# Nanobody design against 2-amino-thiazoline-4-carboxylic acid hydrolase

The starting design is a 115-residue nanobody (VHH), modelled against a helical surface and neighbouring loops of 2-amino-thiazoline-4-carboxylic acid hydrolase from Rhodospirillales.

Target sequence: MSDERLGIMQQRRIEAAVIKPIYEEMKAQLGAAAAQDIIKAAIAKSATDAAQEFAAEVGGKTNMSTFQDIFKHWLKGGALEKEDLKRDERDFHFNVVRCKYAEMYKEMGVGEIGHLLSCHRDATFVEGYDDRIELQRTQTIMGGASHCDFRYHFNSDREKTPAGDG

Starting nanobody: EVQLVESGGGLVQTGDSLRLSCAASGSTSFIFAMAWFRQAPGKQRELVARVDHRGDTDYADFAKVRFTISRDTAKQTVYLQMSSLRPEDTAVYYCAVRQDGQRYWGQGTQVTVSS

A model of the two together, with the target as the first chain:
């Protein structure tokens, strides 16, 4: 592991600059739907691989507290402005009221896939970090809403009943 | 939507082996992990085993010796090989997957182990 990590915002800018022409070529050859499906799957794999690297930094001894600590990387440089709602060992709830990632993607001309490049990472990252952590989010700034409603929850090993939700 | 179809359950005797399988279909994409859970009557559902996309596994203590989870990525299918079955293994066994930040469940397959 390198001791020096790029800020997440810088990393996303570099990634988007490369992905943009790749997406445009895939879109031209395959159509937007197929191109976005490929990006979605690739980003999910990238997000979960990165999450496993973060989990390894604490020896796999992850929990909501360790997750909250690494979330600071996404806030660096004011990249996200958030309104805190609830923060304890089971719940990490906040609203994001300004997302500089969304602004950056629009400026770069990749707004069409910005939700895949960043928002989809949020949903999939916890799968690789600690499977007991789940995200409920019903709206995003990237999707046109006034805010993103992040509701992270730590589920015990006891499981929900099957069926009911699609 | 991701659909999960479990198979391989049934009535067996103590000491028998049984192989469960679960195929994922529908709107599949990158499936991070596939797992088996079980729920005995009057009990809470519990993890039996999980396998992620790299092949790393996690087993409940009761399963570590007698059960083996495996995954066929090309078929989007997860298996649970159960050996030396005991009456206390009687339960509905549920397949579960994680994809796109969602958790999907199968309808379950009954395993009944008679003494």

All structures here are predicted, and each outcome reflects a model's assessment of the interface rather than an experiment. Numbering is sequential along each chain, not by an antibody scheme, and all mutations are in the nanobody.

In CDR1, Phe30 rests on target Ala41, Ala44 and Lys45, while Phe32 covers target Thr48, Gln52, Glu127 and Gly128. CDR2 hydrogen-bonds to target Asp49 and Gln52. The nanobody's Arg50, Arg98 and Arg103 form salt bridges with target Asp131, and its Asp100 pairs with target Lys40. Framework residues meet target Glu159. This design is the first baseline, meaning the best so far, from which each variant is made and against which it is compared.

## 1. F30Y, F32M, D52N, R98I

This variant is expected to be a much weaker binder. Both CDR1 phenylalanines change, CDR2 loses a negative charge, and isoleucine cannot reproduce Arg98's salt bridge to target Asp131. The model finds no reliable pose, and the cause cannot be assigned to one mutation.

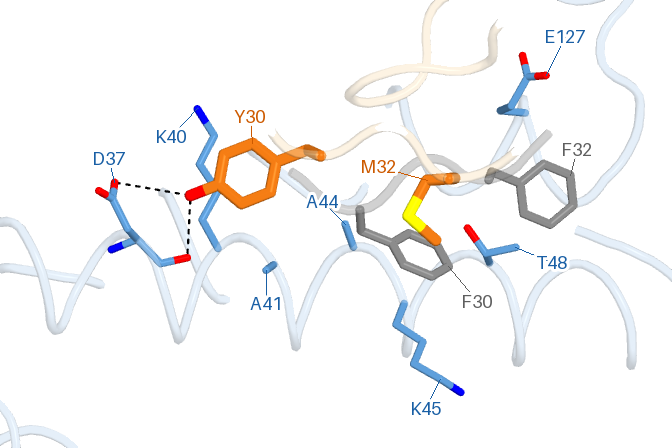
F32M and F30Y near target Ala44, Lys45 and Thr48, with old side chains gray, new ones orange and target residues blue. The close-ups each come from a single predicted structure, whose polar contacts are dashed; only those that persist from model to model count as bonds in the text.

## 2. F30W, F32R, H53N, G101I

Predicted binding is sharply reduced, and the nanobody's placement becomes uncertain. Tryptophan needs more room than Phe30, and arginine puts a charge where Phe32 lay against the target. His53 and Gly101, which hydrogen-bonded to target Asp49 and Glu127 respectively, also change, so several explanations are possible.

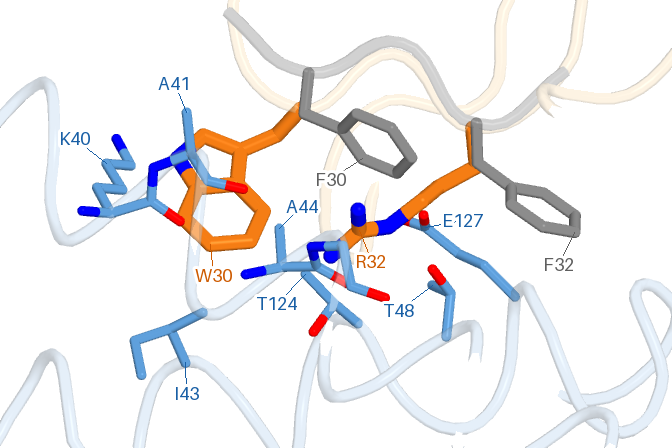
F32R and F30W, overlaid on the baseline pose, near target Ala44, Thr48 and Glu127.

## 3. D100E

Predicted binding is essentially unchanged. One methylene longer, this CDR3 acid keeps its salt bridge to target Lys40 and hydrogen bond to His120. It packs less against them but adds a backbone hydrogen bond to target Glu127. Either acid appears to fit, and the baseline keeps Asp100.

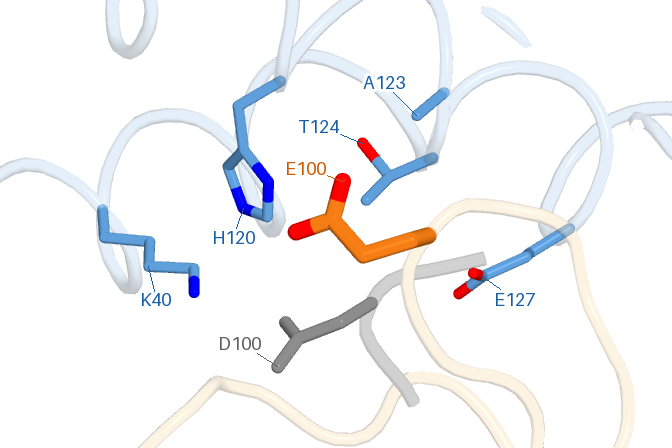
D100E with target Lys40, His120 and Glu127.

## 4. R50V, R98Y, Q99R, Y104T

The variant underperforms badly in silico, with no dependable pose. Gln99 and Tyr104 had little or no target contact, whereas Arg50 and Arg98 both paired with target Asp131. Removing their charges beside an acidic patch is a plausible cause, though Q99R adds a charge nearby.

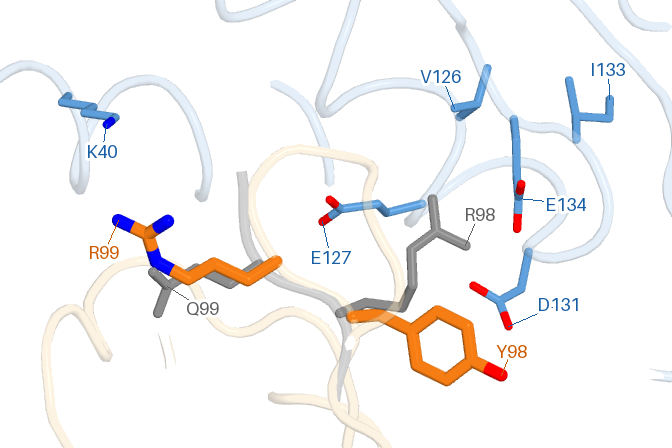
R98Y and Q99R, overlaid on the baseline pose, near target Glu127, Asp131 and Glu134.

## 5. Q99G

This mutation is predicted to impair binding. CDR3 position 99 only grazes target Glu127, before and after, but neighbouring Asp100 loses its salt bridge to target Lys40. New packing by Ser29 on target Lys40 and Arg54 on target Asp49 evidently does not compensate. Glycine may loosen the loop that positions the acid.

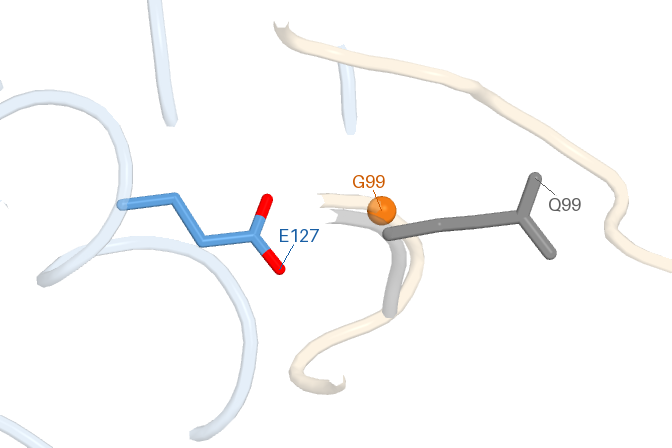
Q99G beside target Glu127.

## 6. F32L, D100E, G101R, Y104F

A large drop in binding is predicted, and no convincing pose emerges. D100E was tolerated alone, and Tyr104 had no steady target contact. Suspicion therefore falls on shrinking Phe32's broad ring to leucine or putting a long side chain at Gly101, but neither is isolated.

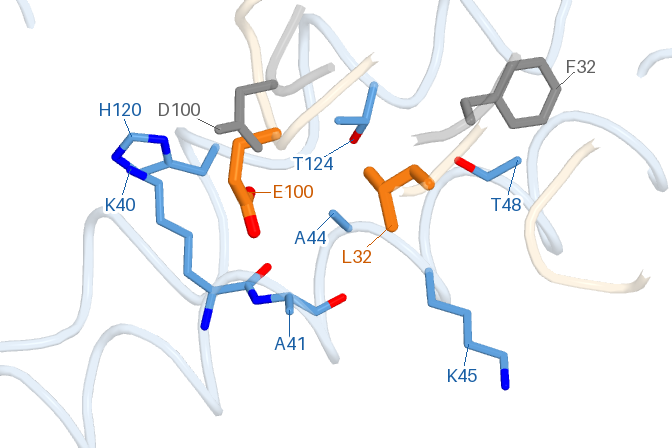
F32L and D100E near target Lys40, Thr48 and His120.

## 7. R98Y

The variant is expected to be a weaker binder. In CDR3, Arg98 packed on target Glu127 and held Asp131 by both its backbone and its charge. Tyrosine still packs on and hydrogen-bonds to Asp131, but loses the salt bridge and the Glu127 packing. The pose shifts, and the backbone of nanobody Gln102 now bonds to Glu127. A long, flexible cation seems to suit this acidic site better than a rigid ring.

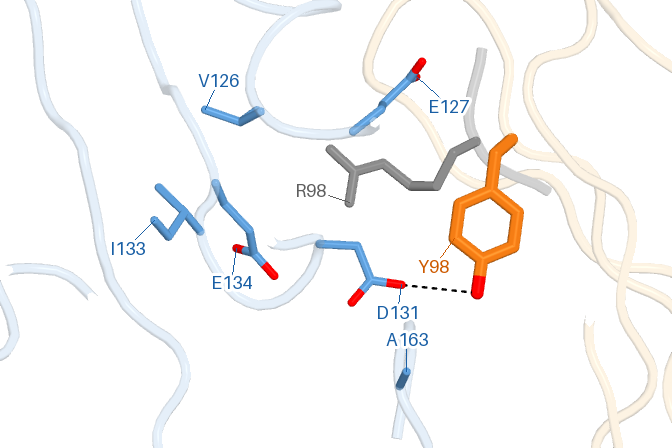
R98Y among target Glu127, Asp131 and Ile133.

## 8. G101Y

On its own, this mutation is predicted to impair binding severely, leaving no trustworthy pose. Gly101's backbone hydrogen-bonded to target Glu127. Such a close approach may leave no room for a ring, or CDR3 may need a backbone shape that glycine adopts most easily. Either could also have contributed in variants 2 and 6.

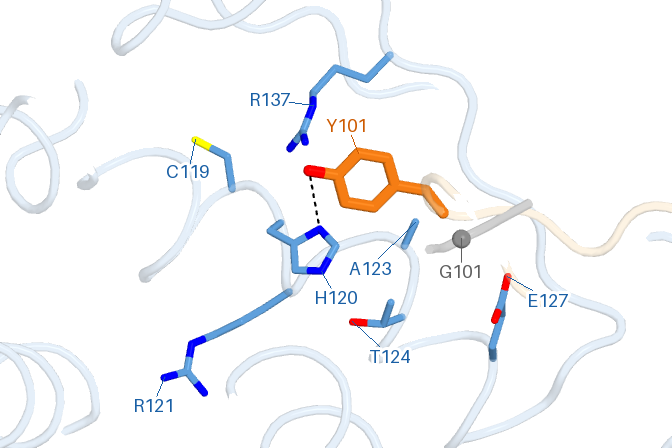
G101Y near target Ala123, Thr124 and Glu127.

## 9. F30I, D52E, D100L, Y104F

In silico, this combination underperforms by a wide margin and cannot be placed with confidence. Leucine cannot make Asp100's polar bonds to target Lys40 and His120. Isoleucine also replaces Phe30's flat ring, and the residue that bonded to target Gln52 grows longer. Their separate costs are unknown.

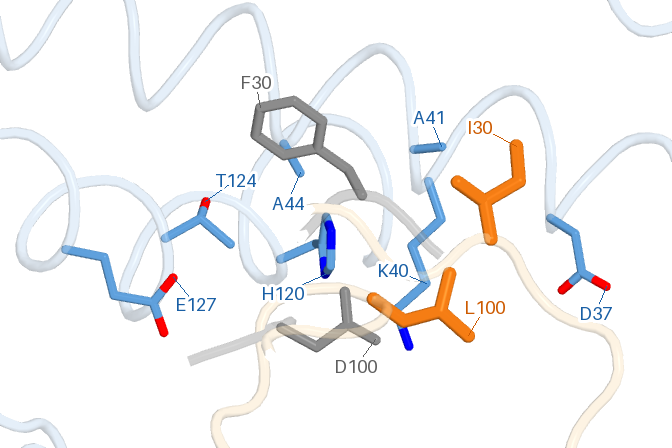
D100L and F30I near target Lys40, Ala41 and His120.

## 10. F30Y, R50Y, R98K, R103H

Predicted binding is greatly reduced, with the pose unresolved. Besides adding a hydroxyl to Phe30, the variant replaces the arginines around target Asp131 and Glu134. Tyrosine is neutral, histidine mostly so, and lysine offers fewer hydrogen-bond donors than arginine. A weaker match to those acids is a likely contributor.

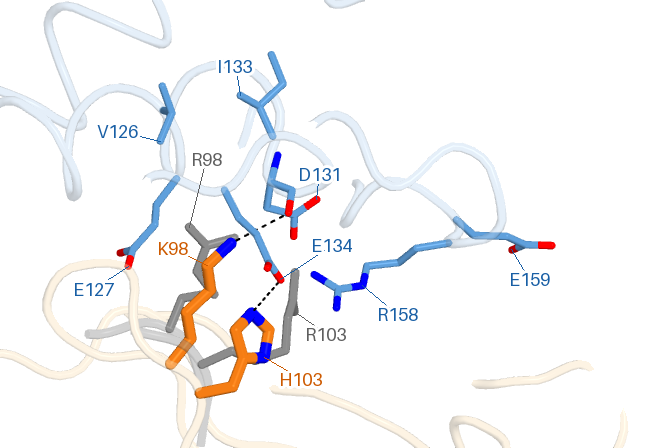
R98K and R103H near target Asp131, Glu134 and Glu159.

## 11. S29Y, R50K, G101D, Y104F

The result is expected to be a far weaker binder, and the model settles on no clear pose. Ser29 only brushed target Ala41, and R50K preserves charge. G101D places an acid beside target Glu127, where crowding or repulsion would fit the other Gly101 results, although the other mutations may contribute.

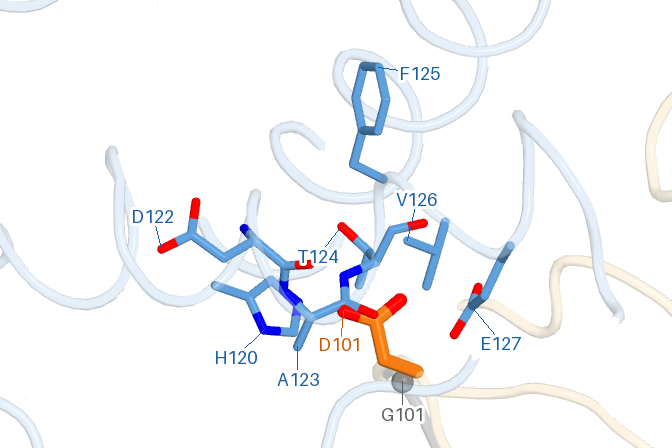
G101D, overlaid on the baseline pose, near target Ala123 and Glu127.

## 12. A35K

This mutation is predicted to improve binding. Ala35, in CDR1, made no steady target contact, while lysine reaches target Asp131 and forms a salt bridge. Arg98 and Arg103 give up their own bridges to that aspartate, and Gly101 loses its bond to target Glu127. The contacts alone do not explain the net gain, but lysine may be better placed to pair with Asp131. This variant becomes the baseline.

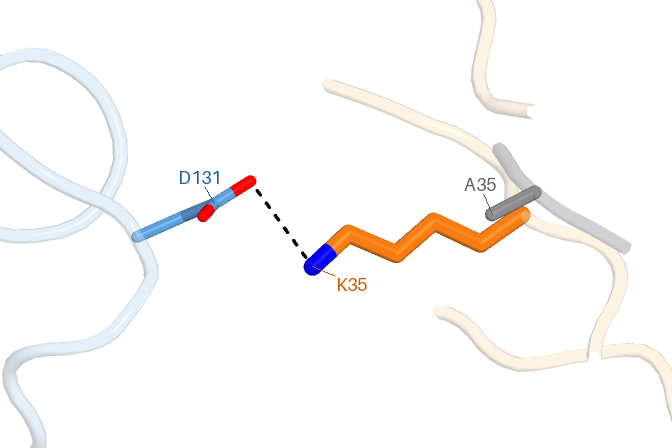
A35K with target Asp131.

## 13. A33Y, H53Y, D58N, D100E

The variant outperforms the baseline in silico. In CDR1, Ala33 hardly reached target Glu127, whereas Tyr33 packs on both Glu127 and Asp131. In CDR2, His53 had only glancing contacts in the Lys35 baseline, and Tyr53 now lies against target Lys45 and hydrogen-bonds to Asp49. Tyrosine's ring and hydroxyl plausibly suit such charged surfaces.

Position 58 has no steady contact either way. Glu100 keeps the salt bridge to target Lys40 and the packing on His120, and also packs on Lys40. This variant alone cannot divide the credit, and all four mutations enter the baseline.

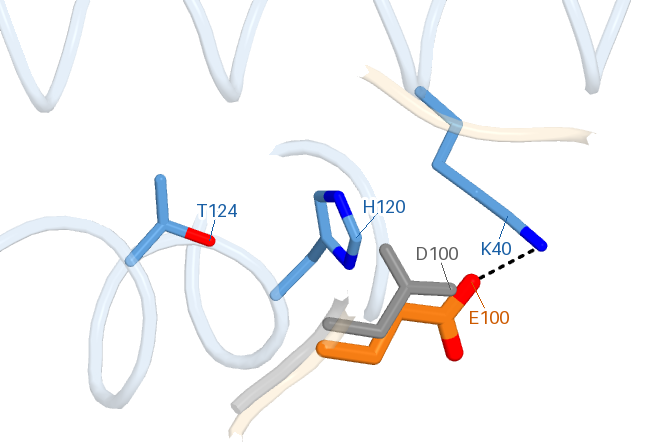
D100E with target Lys40, His120 and Thr124.

## 14. Y33A

With this reversion, predicted binding is reduced. Packing on target Glu127 and Asp131 dwindles to a slight touch on Glu127. Nanobody Arg50 also loses its salt bridge to Asp131, while Arg54 gains a hydrogen bond to target Gln52. The comparison isolates a benefit from Tyr33, which probably fills a gap and may steady Arg50. Tyr33 stays.

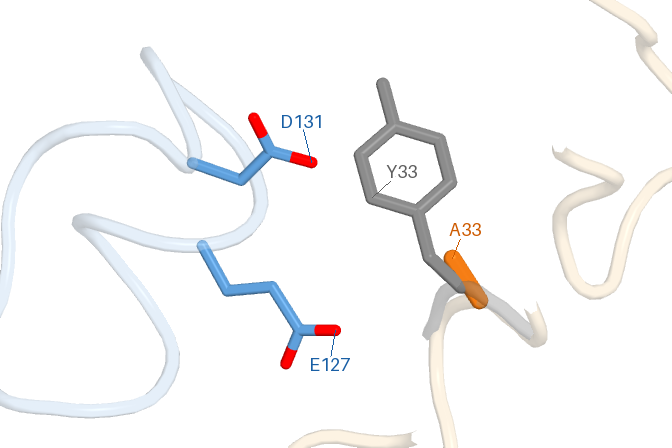
Y33A beside target Glu127 and Asp131.

## 15. Y33S, K35A, Y53F, E100D

This variant is expected to be a weaker binder. Ser33 and Ala35 make no steady target contact. Phe53 packs on target Ala44 and Lys45 but lacks the hydroxyl for Asp49, and Asp100 no longer pairs with target Lys40.

The pose shifts: nanobody Phe30 and Phe32 leave target Thr48 and pick up His120 and Thr124 respectively. The decline fits the earlier single mutations at positions 33 and 35, while Y53F's share is unknown. The baseline is kept.

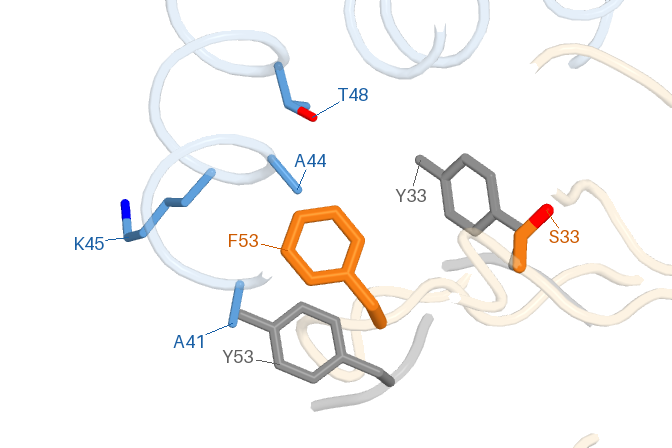
Y53F and Y33S, with the baseline nanobody overlaid on the new pose, near target Ala44, Lys45 and Thr48.

## 16. E100D

Predicted binding stays about the same. The shorter acid loses packing on target Lys40 and His120 but keeps the Lys40 salt bridge. As in variant 3, length seems to matter little, so D100E probably did not drive the gain in variant 13. Glu100 is retained.

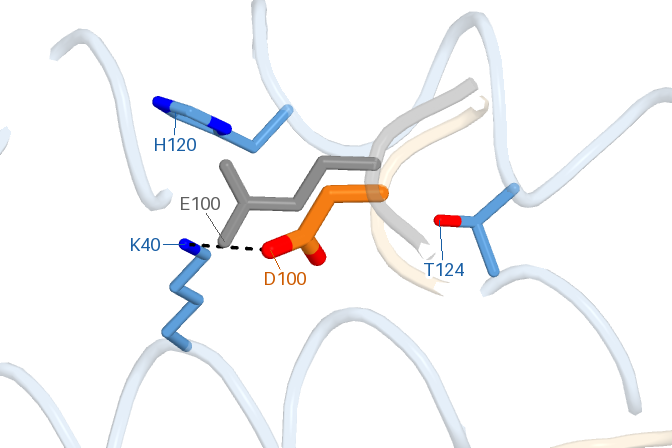
E100D with target Lys40, His120 and Thr124.

## Best design and what the target favors

The best design is variant 13, carrying A33Y, A35K, H53Y, D58N and D100E. It outperforms the start in silico, and its modelled interface is moderately confident.

Final nanobody: EVQLVESGGGLVQTGDSLRLSCAASGSTSFIFYMKWFRQAPGKQRELVARVDYRGDTNYADFAKVRFTISRDTAKQTVYLQMSSLRPEDTAVYYCAVRQEGQRYWGQGTQVTVSS

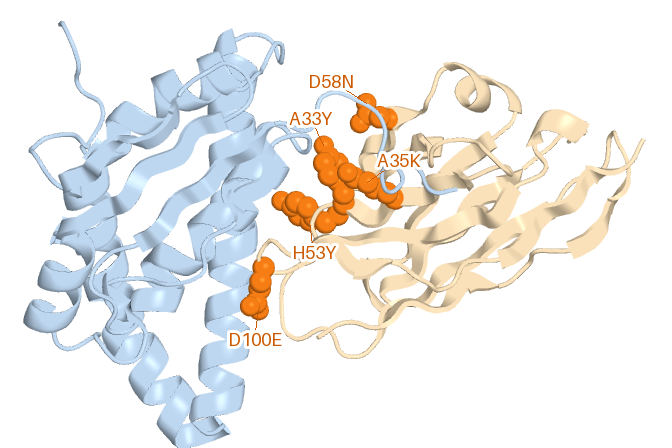
The whole final complex, with the target pale blue, the nanobody pale orange and side chains that differ from the start as orange spheres.

The predictions favor positive and aromatic side chains around the target's acidic patch of Glu127, Asp131 and Glu134. On the nanobody, Lys35 and Arg50 pair with Asp131, Arg103 pairs with Glu134, and Tyr33 packs on Glu127 and Asp131. Arg98 packs on Glu127 and bonds to the target backbone. Single mutations support Tyr33, Lys35 and Arg98 most directly.

Along the target helix from Ala41 to Gln52, the favored design places the rings of Phe30, Phe32 and Tyr53, with Tyr53 and Arg54 engaging target Asp49. None of these positions was varied alone, so that preference is less certain. Opposite target Lys40, either acid serves at nanobody position 100.

The predictions argue against shrinking Tyr33, swapping Arg98 for tyrosine or putting glycine at position 99. They also favor keeping Gly101, since every variant that replaced it fared far worse.